# Designing a minibinder against a cyclic nucleotide-binding domain

The target, a cyclic nucleotide-binding domain-containing protein: MSEPTHLNNEIRDWLMDCGLFNQLLPADFAAASGYFSISTIAQGEEIFHEGDAGSFMCIIHTGQVAVQKTTGDGQLVTIATLRSGRSFGEMAVLDGERRSASCVAASNCQLLNLGKDSLEKMLNDAPKIAAKIIRALAVSLSKRLRMADGQLLAQQV

The starting binder: MRELLRRFAFPPPTTPEGVRAALEVLAELAGRYAMVRREEGSGLHEEVRESVEAFLEAFRASQ

Folding the sequences together gives this model.
Amino acid sequence: MSEPTHLNNEIRDWLMDCGLFNQLLPADFAAASGYFSISTIAQGEEIFHEGDAGSFMCIIHTGQVAVQKTTGDGQLVTIATLRSGRSFGEMAVLDGERRSASCVAASNCQLLNLGKDSLEKMLNDAPKIAAKIIRALAVSLSKRLRMADGQLLAQQV
Amino acid sequence: MRELLRRFAFPPPTTPEGVRAALEVLAELAGRYAMVRREEGSGLHEEVRESVEAFLEAFRASQ
Repeated sequence: MSEPTHLNNEIRDWLMDCGLFNQLLPADFAAASGYFSISTIAQGEEIFHEGDAGSFMCIIHTGQVAVQKTTGDGQLVTIATLRSGRSFGEMAVLDGERRSASCVAASNCQLLNLGKDSLEKMLNDAPKIAAKIIRALAVSLSKRLRMADGQLLAQQV
Repeated sequence: MRELLRRFAFPPPTTPEGVRAALEVLAELAGRYAMVRREEGSGLHEEVRESVEAFLEAFRASQ
């Protein structure tokens, strides 16, 4: 017994609540639950820092996360605030690069986490589930690119 | 561009090999997206967007 059933059921339910994985079936969520973990972060606590080596991504179940970058004069500037259902930190898991921004809890947060090692295990042990996760991450990236297009057009008008 | 389009002909993502190939392509697209954000290159933005859409179409075709 590596993990309590209550924790797996909670992770499954949180995965089902986020829109990122809307192509998964109920059985898929149960299978995926063993690869994710939950963390609770108090308001004001840093989740990770710009320049850190990254090994996990997060999905916000509850709360808000501020994305911050350091300006040329060393001050932190919040460039986005992410709400429930949003993901962050996935680029470090995908490409192994260092964190491009800091992420700080703007309120008390409950997060789902997926580690790079867990994704590797999923890829080998449950490739059909891993494919669905990868597809969802690609959809997320596509949305970000399309939103940027809309902003550019609005600015030009 | 042609090199990126060639990579979208990966095996169906139902095997570990196919999923790893898809992950590698997505990782490259993610890296290019990071360049778009940093460089603010308008031509690169459109190219990356089209490549991500092609990636997703390959998934739809493979089920």

The site is mostly helical. Target residues E120 to D149 present a long, largely nonpolar surface that includes A131, I134, A138, L141 and L145. Beside it lie M91, L94, D95 and a loop bearing E97 and R98. The binder meets this site with its second and third helices. It has 63 residues, so every higher residue number belongs to the target.

All structures here are modelled, and each effect on binding is a computed judgement of the predicted interface, not a measurement. Each variant is made from, and compared with, the working design, meaning the best so far.

## Helices 2 and 3 and their flanking loops

The first variant combines T14S and A34R, and predicted binding is improved. Position 14 only grazes the target's P127 and K128 with either side chain. A34 had no lasting contact, whereas R34 lies against M91, forms a salt bridge with D95 and hydrogen-bonds to the backbone of M91 and R98. Arginine's reach and charge plausibly suit this acidic edge, though the changes are not tested separately. Both are kept.

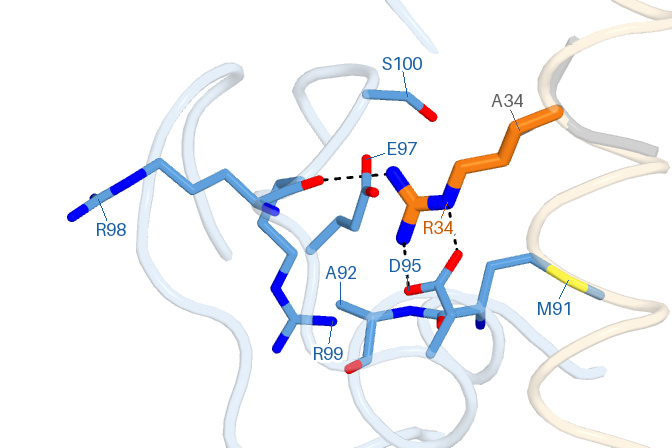
A34R near target residues M91, D95, E97 and R98, with the old side chain in gray, the new in orange and the target's residues in blue. Here and below, any dashes link polar atoms that lie close in one sampled model; only those that persist from model to model count as bonds in the text.

With G31K and F55I, predicted affinity is far lower. G31 sat at the fringe of D95, while F55 covered I134 and A138. The variant cannot be placed reliably on the target, so its contacts are unknown. A shorter, branched isoleucine may fill the ring's space poorly, but either change could be responsible. Neither is kept.

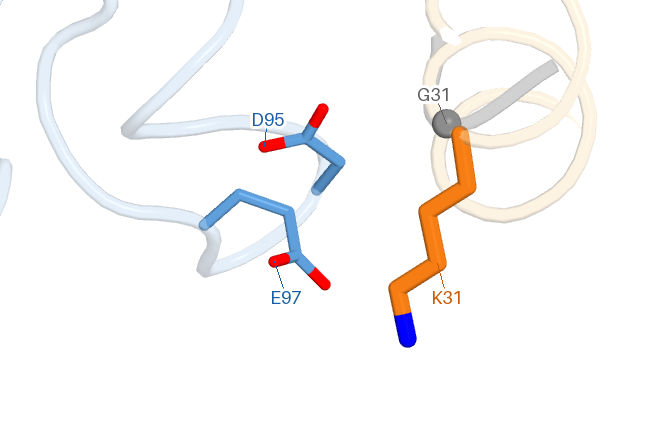
G31K beside the target's D95 and E97.

H45N with V52Y is predicted to weaken binding. N45 retains the hydrogen bond to D149 but loses histidine's bond to the L145 backbone and its packing against L145, A148 and D149. The bulkier Y52 trades L145 for A138, although binder V36 now reaches L145. Poorer coverage of that leucine is a possible cause, and the working design stands.

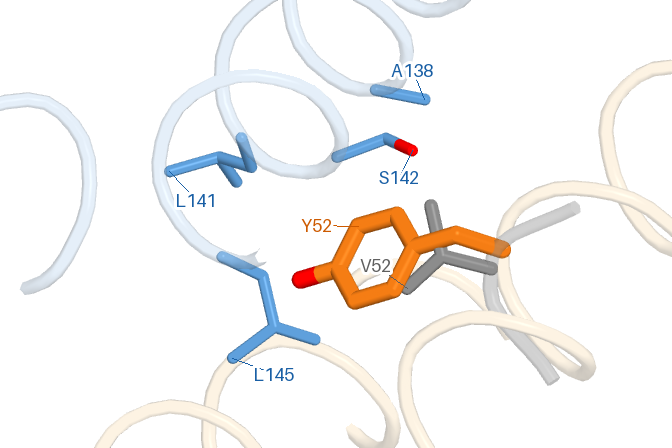
V52Y among target residues A138, L141, S142 and L145.

The pair S42P and A61R is predicted to bind more tightly. Neither position touches the target consistently, before or after, so contacts do not explain the gain. Proline might stiffen the loop leading into helix 3. Both changes join the working design.

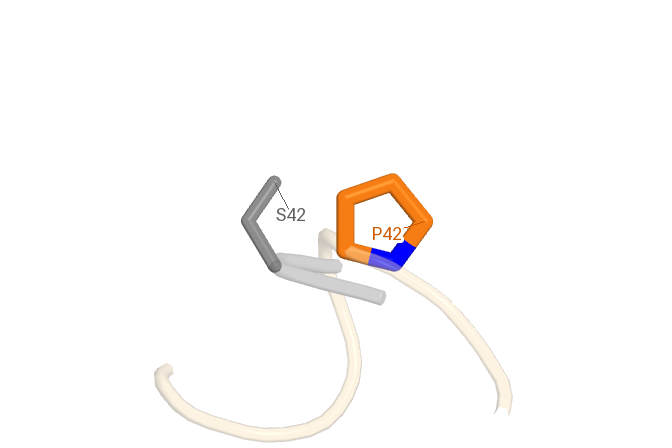
S42P, with no target residue near enough to draw.

## The nonpolar centre

L26Y together with L56I greatly reduces predicted binding. Y26 keeps L94 and A138 but exchanges I134 for L137, while I56 retains leucine's partners, A138 and V139. Nearby, binder A30 shifts from L94 to M91, and R34 loses its bond to the R98 backbone. Tyrosine's bulk and hydroxyl may disturb this greasy patch, though isoleucine's different shape could also matter. Both leucines stay.

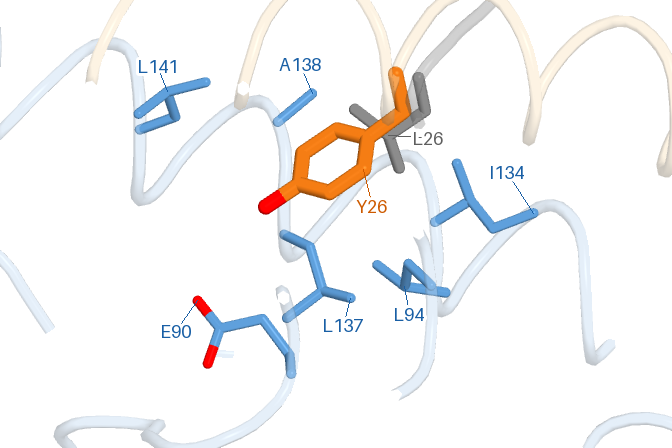
L26Y with the target's L94, I134, L137 and A138.

Changing L29S and F59L at once is expected to hurt badly, and the pair is dropped. L29 only brushed L141, while F59 lay across A131, I134 and R135. No dependable bound structure emerges. Serine might weaken the binder's own helical packing, or leucine might fit poorly at 59, and this variant cannot distinguish the two.

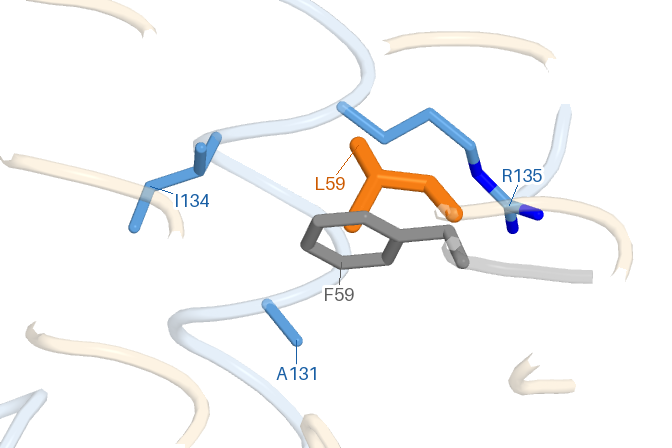
F59L facing target residues A131, I134 and R135.

F59M alone leaves predicted binding essentially unchanged. Methionine holds on to A131 but gives up I134 and R135, and binder R34 loses its packing against M91. An aromatic ring therefore seems dispensable here, but with no clear gain the working design keeps F59.

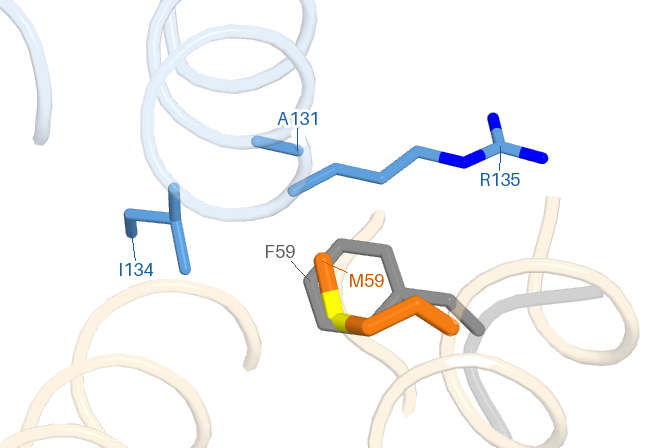
F59M next to the target's A131, I134 and R135.

The variant V19F is predicted to bind far more weakly. Valine nestled among L123, P127, A130 and A131, and with phenylalanine the model finds no convincing placement for the binder. The likely reason is that this pocket has too little room for a ring. V19 is retained.

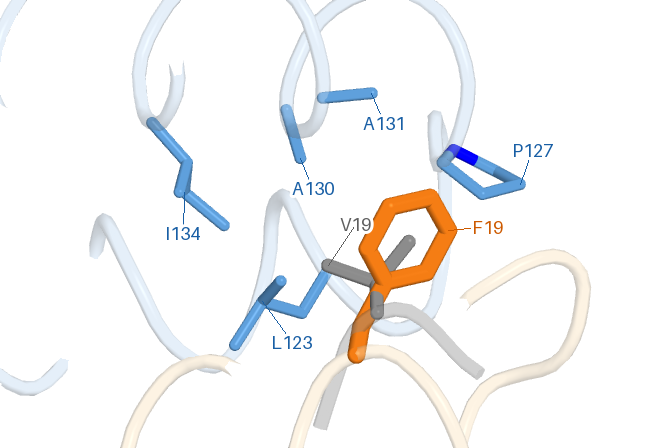
V19F amid target residues L123, P127, A130 and A131.

## The rim and the face of helix 3

For P13L with G31R, predicted affinity is higher. L13 remains peripheral, skimming K128 as well as proline's neighbours P127 and A131. R31 rests against D95, which glycine hardly reached, while R34 loses its packing with M91. Replacing glycine may steady helix 2, and positive charge suits the nearby aspartate, but neither change can claim the gain alone. Both go forward.

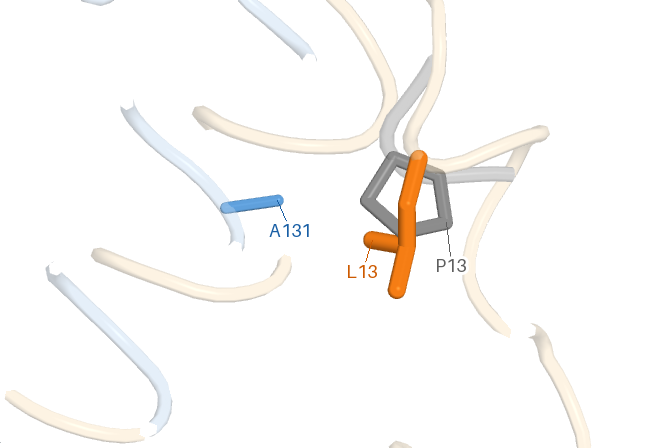
P13L near the target's A131.

L56V is expected to hurt binding and is set aside. Valine touches A138 and V139 just as leucine did, so the list of partners offers no explanation. Valine and the earlier isoleucine both branch close to the backbone, which may suit this helical position less well than leucine's shape.

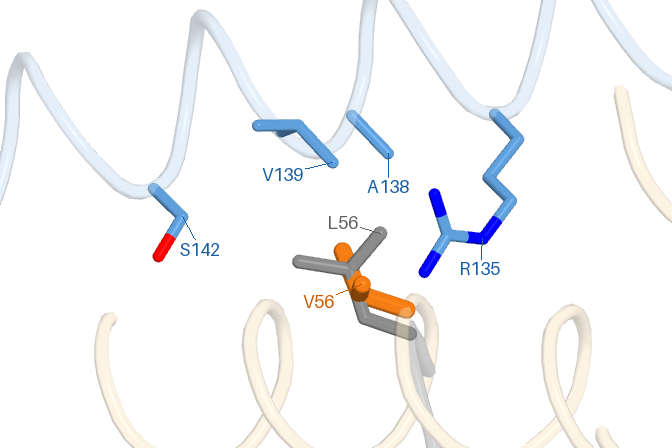
L56V opposite target residues R135, A138, V139 and S142.

Combining R34L and R49F reduces predicted binding. In the working design, R34 forms salt bridges with D95 and E97 and bonds to the R98 backbone, whereas leucine only grazes the two acids. F49 keeps L145 and adds R146. Elsewhere, binder E53 gains a hydrogen bond to S142, but R20 loses one to N124 and H45 loses one to D149. Putting greasy side chains beside charged surfaces may be the cost. Both arginines stay.

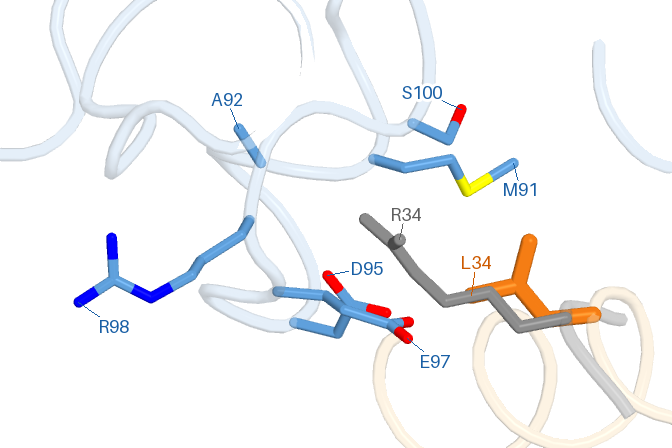
R34L by the target's D95, E97 and R98.

R49F paired with F55I is predicted to weaken binding sharply and is discarded. R49 lay against L145 and F55 against I134 and A138, but the variant has no trustworthy bound arrangement. Both variants containing F55I behave this way, whereas the other R49F variant still docked. Suspicion thus falls on F55I, although it is never tested alone.

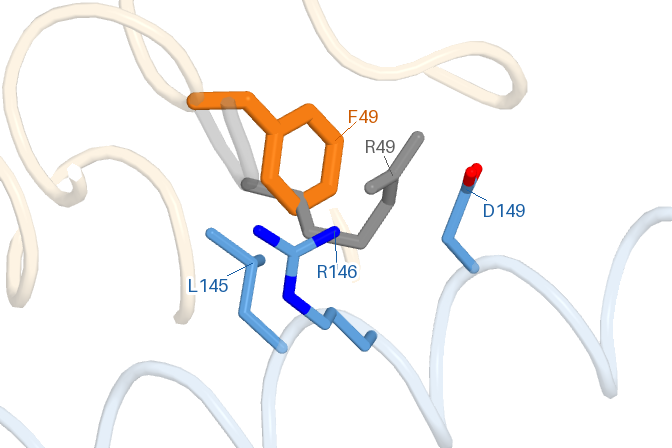
R49F alongside target residues L145, R146 and D149.

E39R makes no appreciable difference to predicted binding. This loop position swaps glancing contact with L152 and Q156 for glancing contact with Q155, and binder F55 slips off I134. Charge probably matters little so far out, and E39 remains.

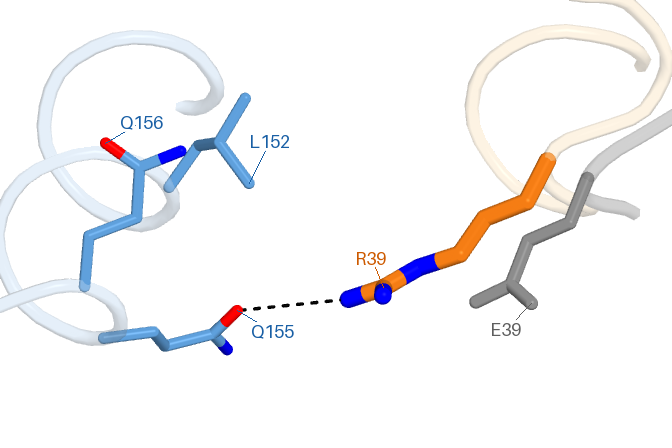
E39R near the target's L152, Q155 and Q156.

## The A131 patch and the acidic edges

F59M, now on a design carrying L13 and R31, is expected to help. This time methionine keeps I134 and R135 and releases A131, while binder F55 loses I134. Its flexible chain may settle differently in this background, though the contacts do not show why that is better. M59 enters the working design.

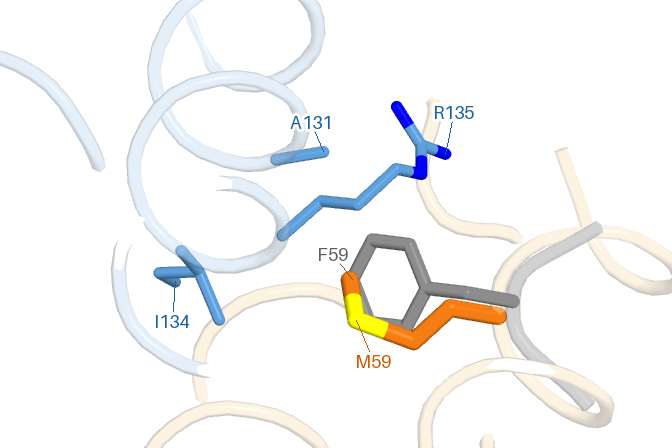
F59M against target residues A131, I134 and R135.

With V19A and R49E, predicted binding is about the same. Alanine retains only P127, but other binder residues move in: L23 onto L123, F55 onto I134 and M59 onto A131. E49 still lies against L145, while the bonds from H45 to D149 and from R34 to R98 disappear. Position 19 seems to tolerate shrinking better than enlarging, perhaps because neighbours compensate. Neither change is adopted.

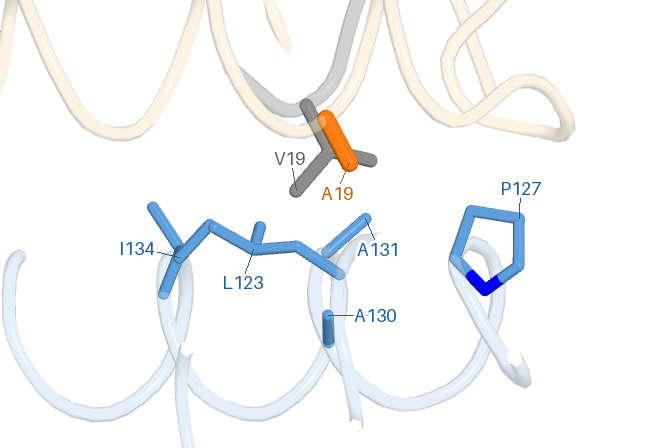
V19A with the target's L123, P127, A130 and A131.

R34A with R49K also leaves predicted affinity roughly level. Alanine forfeits all of arginine's contacts with D95, E97 and R98, while K49 keeps L145 and adds a salt bridge to D149. The new bridge may offset the loss, or R34 may matter less than its contacts suggest. The working design is unchanged.

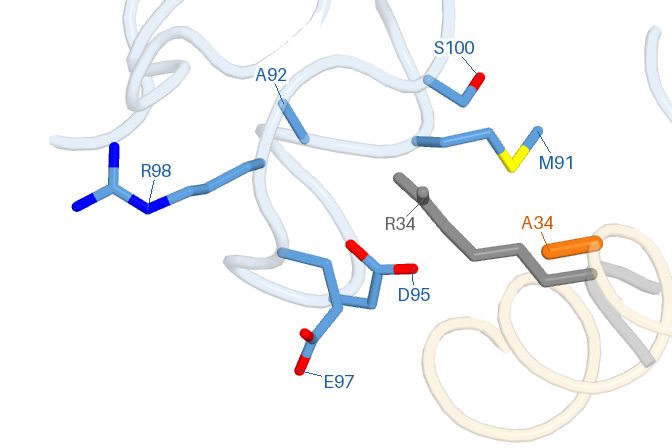
R34A beside target residues D95, E97 and R98.

## The whole interface

The best design carries P13L, T14S, G31R, A34R, S42P, F59M and A61R. It has a confidently modelled interface and is predicted to bind far more tightly than the start.

Its sequence: MRELLRRFAFPPLSTPEGVRAALEVLAELARRYRMVRREEGPGLHEEVRESVEAFLEAMRRSQ

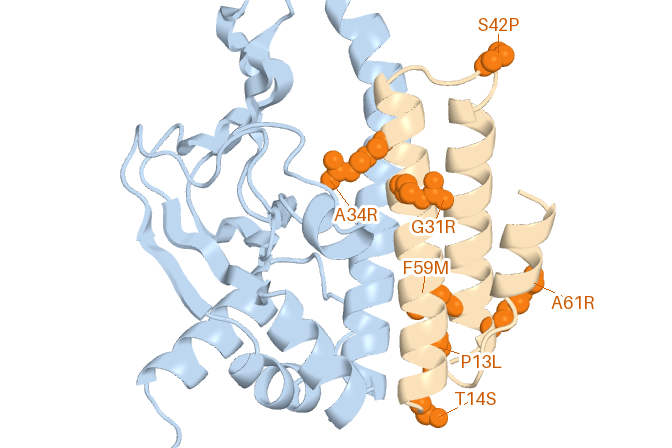
The final complex, with the target in pale blue, the binder in pale orange and side chains that differ from the start as orange spheres.

The predictions favor a closely fitted nonpolar centre. Binder L23, L26, F55, L56 and M59 cover the region around the target's I134 and A138, while Y33, V48 and V52 gather around L141 and L145. Position 19 calls for a small side chain, 56 for leucine rather than valine, and 55 probably for its ring. Methionine at 59 matches or betters phenylalanine, depending on background.

At the edges, the favored design sets polar and positive residues against target acids: R20 at E120, R31 and R34 by D95 and E97, and H45 at D149. R34 appears helpful rather than essential, and position 49 accommodates either charge in the combinations tried.

The predictions argue most directly against V19F and L56V. On the weaker evidence of paired changes, they also discourage F55I, tyrosine at 26 or 52, asparagine at 45, L29S with F59L, and greasy replacements for the arginines at 34 and 49.